User: The target is a protease inhibitor protein from Cucumis.

Target sequence: MAEESAQRKTRWPELVFVNFCTAARIIEKENPDVKAIKILVDSPRIQNFDISRVWVDCNIEERVVKVPSVG

Starting antibody Fv, with heavy (HC) and light (LC) chains each numbered sequentially: VH: QVQLVQSGAEVKKPGASVKVSCKASGYTSIVAFIHWVRQAPGQGLEWMGYIFFVDGDTSYHQNFKDRVTMTRDTSISTAYMELSRLRSDDTAVYYCARGAYSRELDEFKIIWGQGTTVTVSS VL: DIVMSQSPSSLSASVGDRVTITCKSSQSLLDSGLGENLLAWYQQKPGKSPKLLIYWASTLQSGVPDRFSGSGSGTDFTLTISSLQPEDFATYYCQQMYSGYTFGQGTKLEIK

Computed backbone of the complex, before any changes:
């Protein structure tokens, strides 16, 4: 069943502290319209809004340290 | 309401192993951390490690890393902790604790099993 | 390991008293990404498993009475019970959730 993209999941608070690879797999499975992109926490990033992008803020050990969200 | 039910009490001899189970009742998300914590008689809480239930990723405290193995079976919502080469100072109550996000409550929730008494004596 | 130090180790108090328990960590527990201090408080009664009261230093778990509150940041944290009830006599533990999940040694709260 196809659902409108506005009904797709846009926020993953449950993935905080999960390793990046597992978090990315879950994000992209639950919202097939996005790409999970690893970024080191506190790194500069493009400020625009992008509905197909999920920044996954990680620490140096590659664990998620901020709630991943579309944008 | 999610509840964690642990396996029953064990009496072991030094050098043996013990495997404790922790089953989540009802339907629960597999995006959850299962922690294992022990408490020796009259003592405080000691964190042993966790397993991330969905992928089996583990993290063990240094004091246990060469003797503990944590596993899970997602088909029956059960986590396991096995501690080998038991010694008398491993006598304790062993708890599992589940940490997960509740979408219904919009909060992180940590719930504990009832504990499993393991007695190690010759 | 991050070392967690609680004080006092024990205290006696009466029903209706305001009680504070402190917890100090050997390093900051602030997660810059979440903007939260990764510290939890638990209550444990004899023969029972621990019960979560507060997570991320100050967020009250659903179903926990609002006489419990948590405060502090960085390395210094406080659990406050504003008016003790008979069911609050227990041992209280802090736990850091930053790295290695270590517990404080506990504070036993006894009836006076």
């Amino acid at each position: 069943m196809a659902e409108e993209s506005a009904q797709r999941k846009t926020r993953w608070p449950e993935l905080v502290f999960v390793n990046f690879c597992t978090a990315a797999r879950i994000i992209e499975k639950e919202n097939p319209d996005v790409k999970a992109i690893k970024i080191l926490v506190d790194s500069p990033r493009i400020q625009n809004f992008d509905i197909s992008r999920v920044w996954v803020d990680c620490n140096i050990e590659e664990r998620v340290v901020k709630v991943p969200s579309v944008g | 309401q999610v509840q964690l039910v642990q396996s029953g009490a064990e009496v072991k001899k030094p050098g043996a192993s013990v495997k404790v189970s922790c089953k989540a009742s009802g339907y629960t998300s597999i995006v959850a951390f299962i922690h294992w914590v022990r408490q020796a008689p009259g003592q405080g809480l000691e964190w042993m490690g966790y397993i991330f239930f969905v992928d089996g990723d583990t993290s063990y405290h240094q004091n246990f890393k060469d003797r503990v193995t944590m596993t899970r079976d997602t088909s029956i919502s059960t986590a396991y902790m096995e501690l080998s080469r038991l010694r008398s100072d491993d006598t304790a109550v062993y708890y599992c604790a589940r940490g997960a996000y509740s979408r219904e409550l919009d909060e992180f929730k940590i719930i504990w099993g009832q504990g499993t008494t393991v007695t190690v004596s010759s | 390991d991050i070392v967690m130090s609680q004080s006092p180790s024990s205290l006696s108090a009466s029903v209706g008293d305001r009680v504070t328990i402190t917890c100090k960590s050997s390093q900051s527990l602030l997660d810059s990404g979440l903007g939260e201090n990764l510290l939890a408080w638990y209550q444990q009664k004899p023969g029972k498993s621990p019960k979560l009261l507060i997570y991320w230093a100050s967020t009250l778990q659903s179903g926990v009475p609002d006489r419990f509150s948590g405060s502090g940041s960085g390395t210094d944290f406080t659990l406050t019970i504003s008016s003790l009830q008979p069911e609050d006599f227990a041992t209280y533990y802090c736990q850091q959730m930053y790295s290695g999940y270590t517990f404080g040694q506990g504070t036993k709260l006894e009836i006076k």

Expert: All structures and binding outcomes here are computed predictions, not measurements.

User: What does LC p.Asp31Leu, in CDR-L1, do to the starting design?

Expert: Predicted binding is weaker. LC Asp31 only grazes target Val65, and with leucine the antibody has no reliably placed pose, so the contacts cannot explain the loss. The starting design remains the incumbent, the best so far.

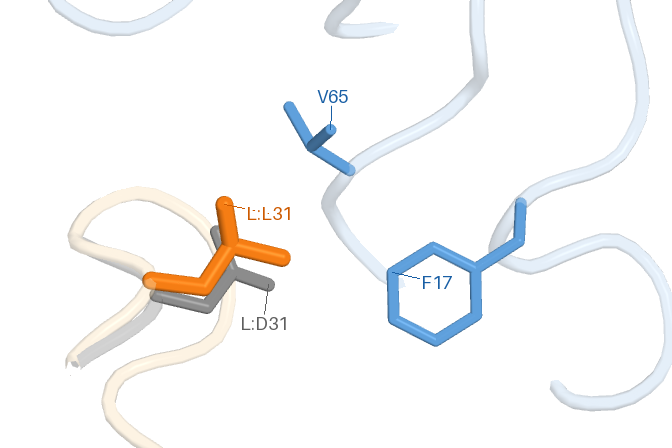
LC p.Asp31Leu near target Phe17 and Val65, with the old side chain gray, the new one orange and target residues blue. Throughout, dashed lines are the polar contacts of just the one model drawn; the discussion ignores those that don't recur across predictions.

User: And LC p.Leu34Gly, in the same loop?

Expert: The modelled interface deteriorates sharply. LC Leu34 rests against target Val16, Phe17 and Val65, and its backbone hydrogen-bonds to that of Val65. The glycine design has no dependable pose. Glycine removes the hydrophobic side chain and probably also loosens the backbone that makes this bond.

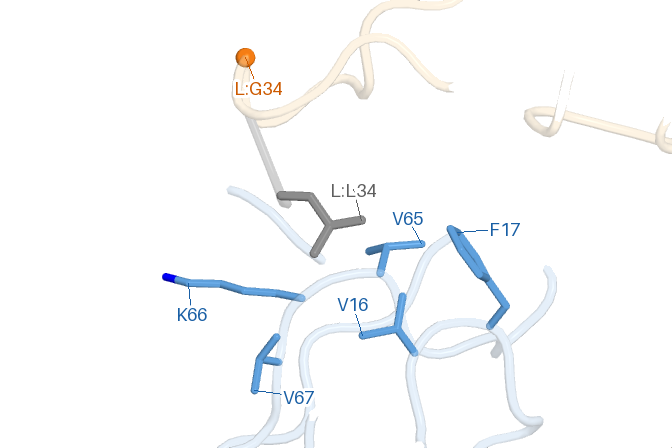
LC p.Leu34Gly laid onto the earlier design's pose, with target Val16, Phe17 and Val65 to Val67.

User: How does LC p.Asp31Phe fare?

Expert: It weakens predicted binding. A large aromatic ring replaces the aspartate that brushes target Val65, and the placement of the antibody becomes uncertain, leaving the cause open.

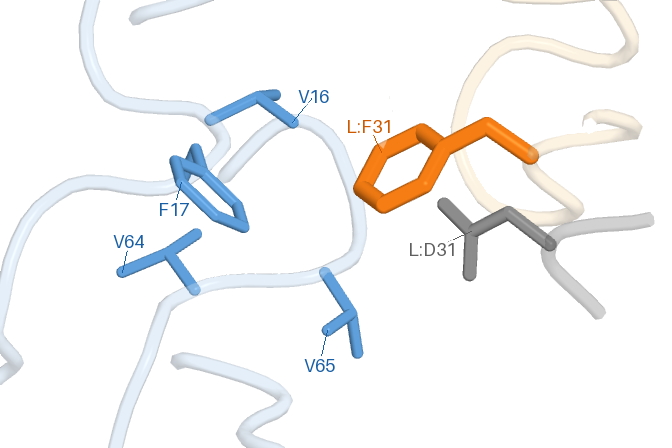
LC p.Asp31Phe with target Val16, Phe17, Val64 and Val65.

User: What about HC p.Phe108Trp, in CDR-H3?

Expert: The modelled interface improves, and this design becomes the incumbent. HC Phe108 scarcely reaches target Pro13, whereas tryptophan lies against target Glu14. The larger ring system plausibly spans a gap to this helical stretch, where even a charged glutamate offers nonpolar carbons for packing.

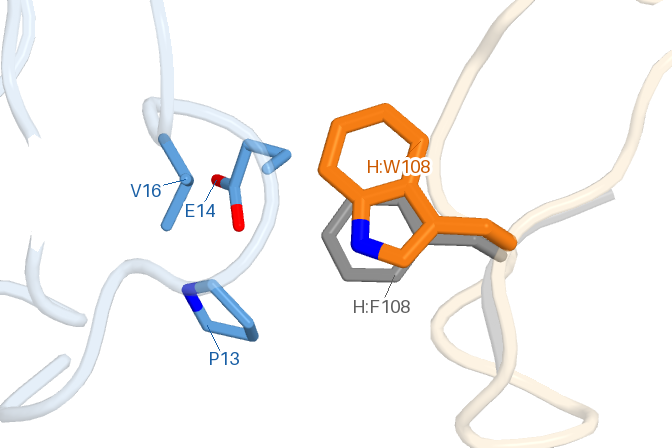
HC p.Phe108Trp beside target Pro13, Glu14 and Val16.

User: What happens with HC p.Tyr50Ala, in CDR-H2?

Expert: Predicted binding is about the same, so the incumbent keeps its tyrosine. HC Tyr50 hydrogen-bonds to target Arg63, while alanine makes no lasting contact. That bond seems to add little, perhaps because water can satisfy the arginine equally well.

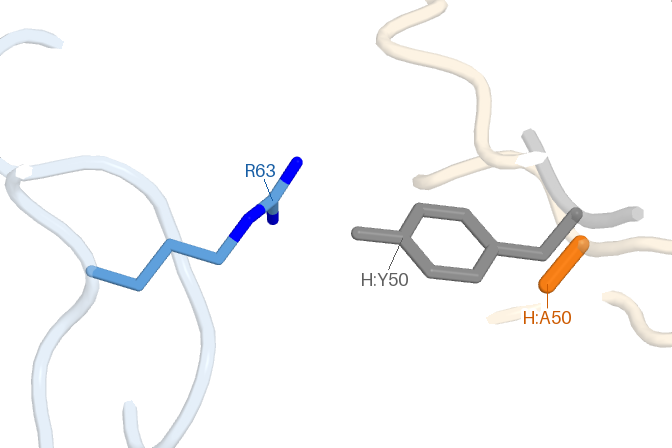
HC p.Tyr50Ala and target Arg63.

User: And LC p.Leu38Met, in CDR-L1?

Expert: The modelled interface deteriorates. Both side chains sit against target Phe17, but the methionine design loses the hydrogen bond from LC Ser32 to target Asp42. Branched leucine may support the loop's shape better than flexible methionine, although both are hydrophobic.

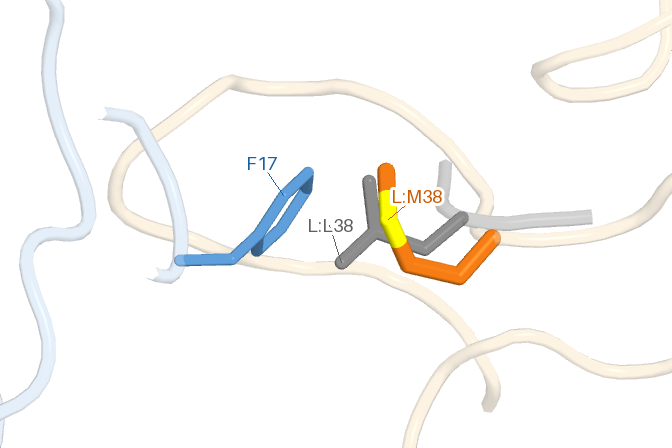
LC p.Leu38Met next to target Phe17.

User: What does LC p.Gly33Val do in that loop?

Expert: Predicted binding is far weaker. LC Gly33 skims target Val41, Val65 and Lys66, and with valine no trustworthy pose emerges. There may be too little room for a side chain, or the loop may need backbone angles that only glycine adopts easily.

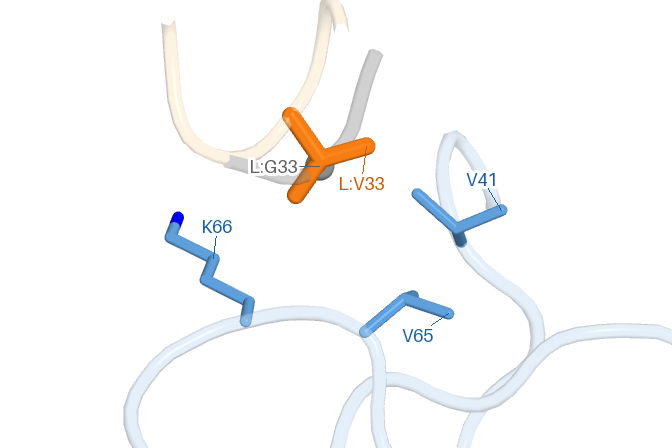
LC p.Gly33Val with target Val41, Val65 and Lys66.

User: How about HC p.Asp57Lys, in CDR-H2?

Expert: This design has weaker predicted binding. HC Asp57 forms a salt bridge with target Arg63; lysine gives that up and leans on target Asn19 instead. Bringing a positive charge close to the arginine is a likely cost.

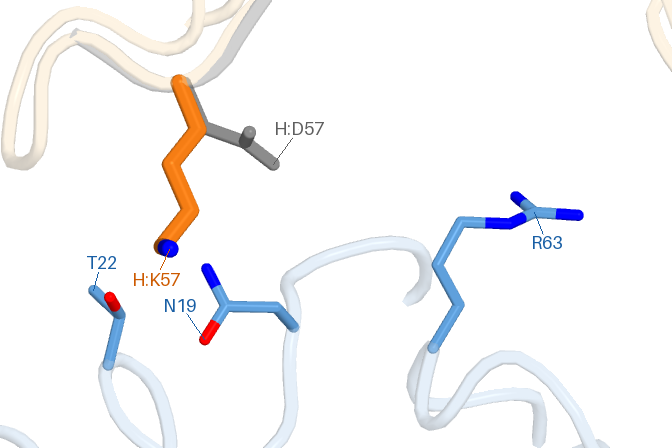
HC p.Asp57Lys among target Asn19, Thr22 and Arg63.

User: What comes of LC p.Gly33Ala?

Expert: The modelled interface deteriorates. Alanine makes firmer contact with target Val65 than glycine does, but hydrogen bonds vanish on either side: LC Ser32 to target Asp42, and the LC Leu34 backbone to target Val65. Together with the valine result, this suggests that even a methyl group disturbs the loop's fit.

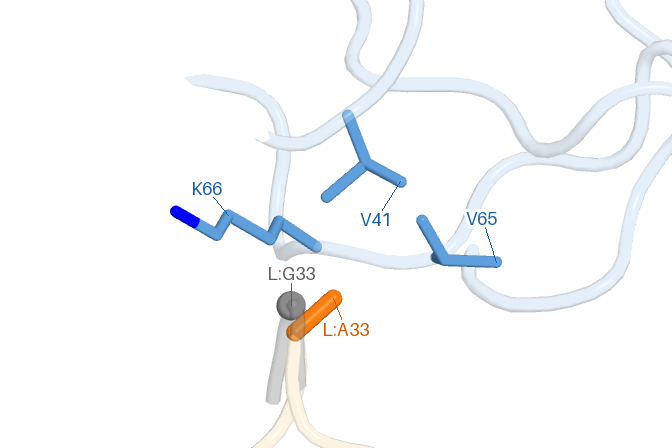
LC p.Gly33Ala beside target Val41, Val65 and Lys66.

User: And LC p.Trp56Val, in CDR-L2?

Expert: Binding is predicted to be weaker. LC Trp56 presses against target Phe17, while valine holds no consistent contact with the target. It is hydrophobic too, but apparently too short to reach that ring.

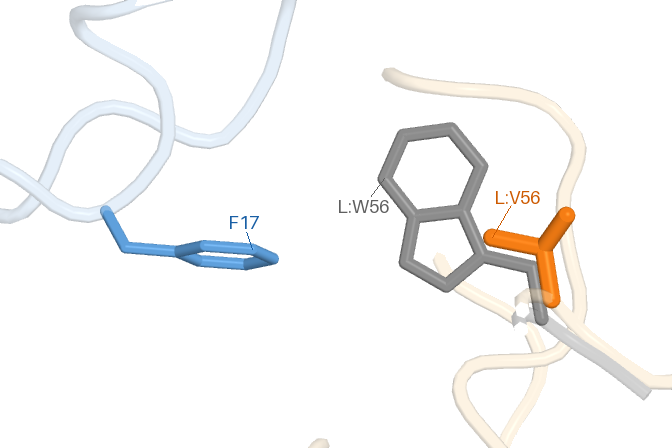
LC p.Trp56Val and target Phe17.

User: How does HC p.Trp108Arg compare with the incumbent?

Expert: The modelled interface deteriorates severely. Tryptophan lies against target Glu14, and although arginine could in principle pair with that glutamate, this design settles into no reliable pose. The position seems to favor a broad aromatic surface over a complementary charge.

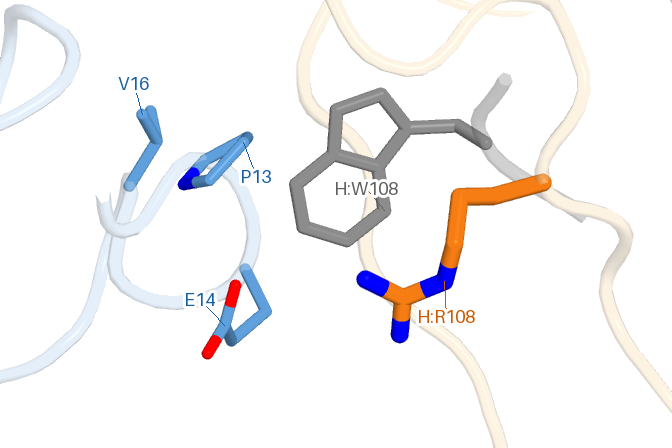
HC p.Trp108Arg with target Pro13, Glu14 and Val16.

User: What about HC p.Gly99Phe, in CDR-H3?

Expert: Predicted binding is much stronger, and the new incumbent carries both HC Phe99 and HC Trp108. Glycine has no stable target contact here. Phenylalanine packs against target Phe17, and HC Trp108 now meets Phe17 as well. The added ring probably fills an empty space, completing a hydrophobic pocket with HC Phe33, LC Leu38 and LC Trp56.

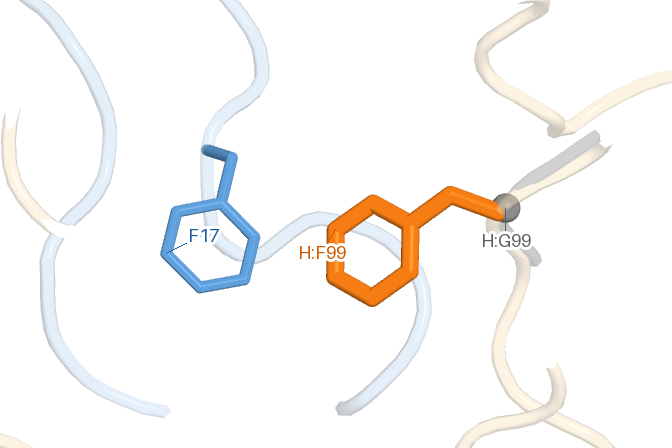
HC p.Gly99Phe next to target Phe17.

User: What does HC p.Phe52Trp do in CDR-H2?

Expert: It greatly weakens predicted binding. In the incumbent, HC Phe52 contacts target Val18 and Thr22. Tryptophan keeps Val18 and trades Thr22 for Phe17, while HC Phe33 loses target Val18 and HC Val54 loses target Ile26. The bulkier ring appears to push its neighbors out of their own contacts.

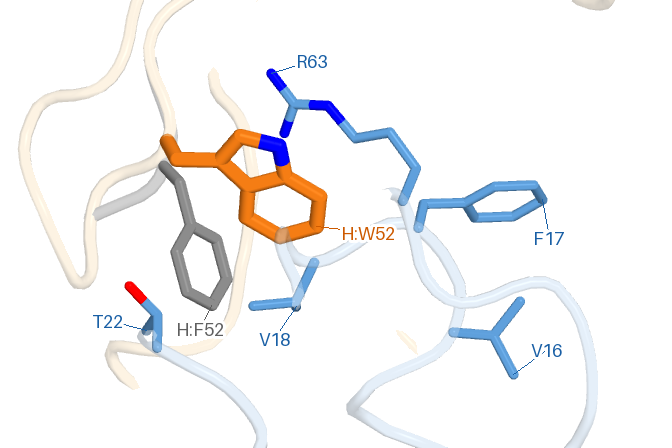
HC p.Phe52Trp with target Val16, Phe17, Val18, Thr22 and Arg63.

User: What does LC p.Asp31Leu do to the current incumbent?

Expert: Here the modelled interface improves, and the mutation is carried forward. Where aspartate only grazes target Val65, leucine nestles against it, a good match of nonpolar side chains. The same mutation weakens predicted binding in the starting design. HC Phe99 and HC Trp108 may anchor the complex enough for leucine to help, though no design separates their roles in this.

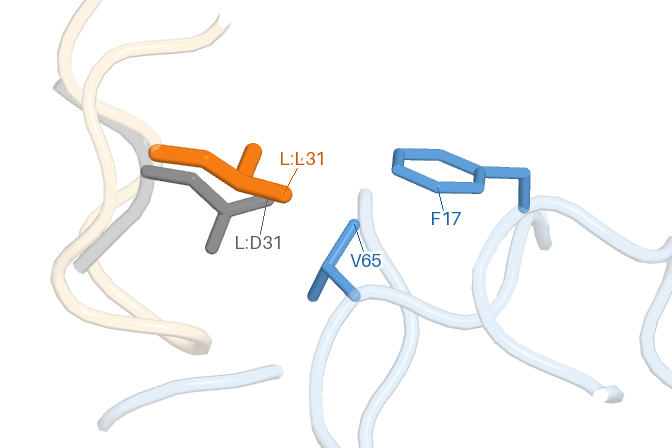
LC p.Asp31Leu beside target Phe17 and Val65.

User: And HC p.Asp57Ser?

Expert: Predicted binding is essentially unchanged, and the incumbent stays. Serine loses the salt bridge to target Arg63 and just brushes target Asn19, while HC Phe52 slips off target Thr22. The bridge therefore looks dispensable, which suggests that lysine's penalty comes from its charge or size, although that mutation sits in a different background.

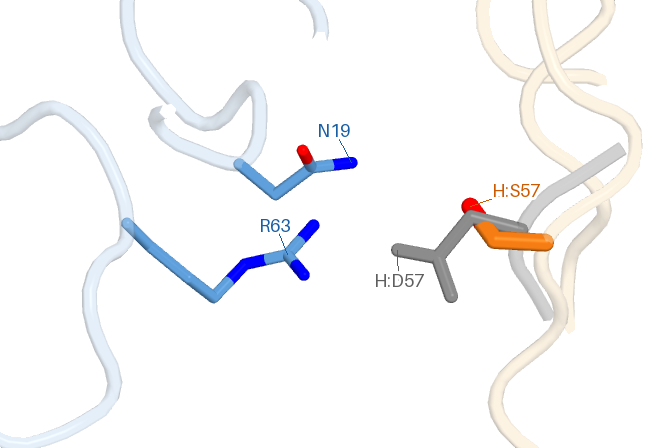
HC p.Asp57Ser with target Asn19 and Arg63.

User: How does HC p.Phe33Pro, in CDR-H1, turn out?

Expert: The modelled interface deteriorates by a wide margin. HC Phe33 covers target Phe17 and Val18, whereas proline keeps no steady hold on the target. HC Phe52 and HC Asp55 also stop packing against target Thr22, and HC Val54 leaves target Ile26. New contacts, from HC Val31 to target Leu15 and HC Phe52 to target Arg63, do not compensate. Both the missing ring and proline's constrained backbone may contribute.

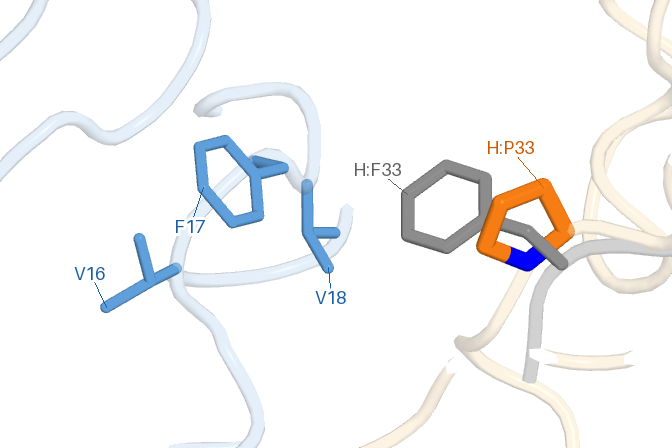
HC p.Phe33Pro near target Val16, Phe17 and Val18.

User: Which design is best overall?

Expert: It is the one with HC p.Gly99Phe/p.Phe108Trp and LC p.Asp31Leu. Its predicted binding is far stronger than that of the starting design, and its interface is modelled with confidence.

Its sequence: VH: QVQLVQSGAEVKKPGASVKVSCKASGYTSIVAFIHWVRQAPGQGLEWMGYIFFVDGDTSYHQNFKDRVTMTRDTSISTAYMELSRLRSDDTAVYYCARFAYSRELDEWKIIWGQGTTVTVSS VL: DIVMSQSPSSLSASVGDRVTITCKSSQSLLLSGLGENLLAWYQQKPGKSPKLLIYWASTLQSGVPDRFSGSGSGTDFTLTISSLQPEDFATYYCQQMYSGYTFGQGTKLEIK

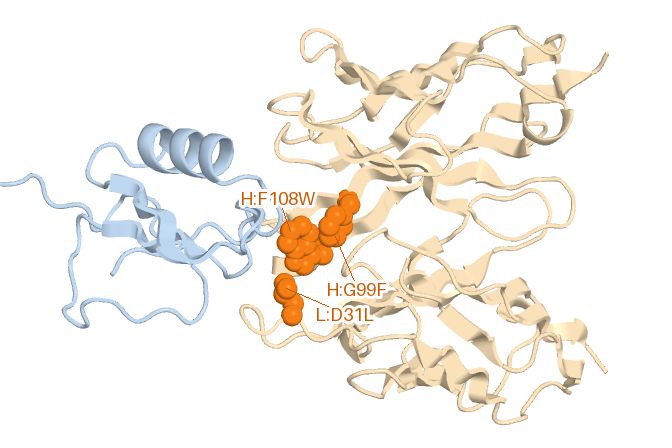
The whole final complex, with the target pale blue, the binder pale orange and side chains that differ from the start as orange spheres.

User: What does this target want from a binder?

Expert: The predictions favor a hydrophobic enclosure for target Phe17, with aromatic rings at HC 33, HC 99, HC 108 and LC 56, and leucine at LC 38. Tryptophan is the best of the residues tried at HC 108, where it also covers target Glu14. Next to target Val65, they favor glycine at LC 33, leucine with its backbone hydrogen bond at LC 34, and leucine at LC 31 once the CDR-H3 rings are in place. Phenylalanine at HC 52 suits target Val18 and Thr22.

The polar links from HC 50 and HC 57 to target Arg63 each appear to matter less. The predictions argue against trimming the large hydrophobic side chains, adding bulk at LC 33 or HC 52, and placing a positive charge at HC 57 or HC 108.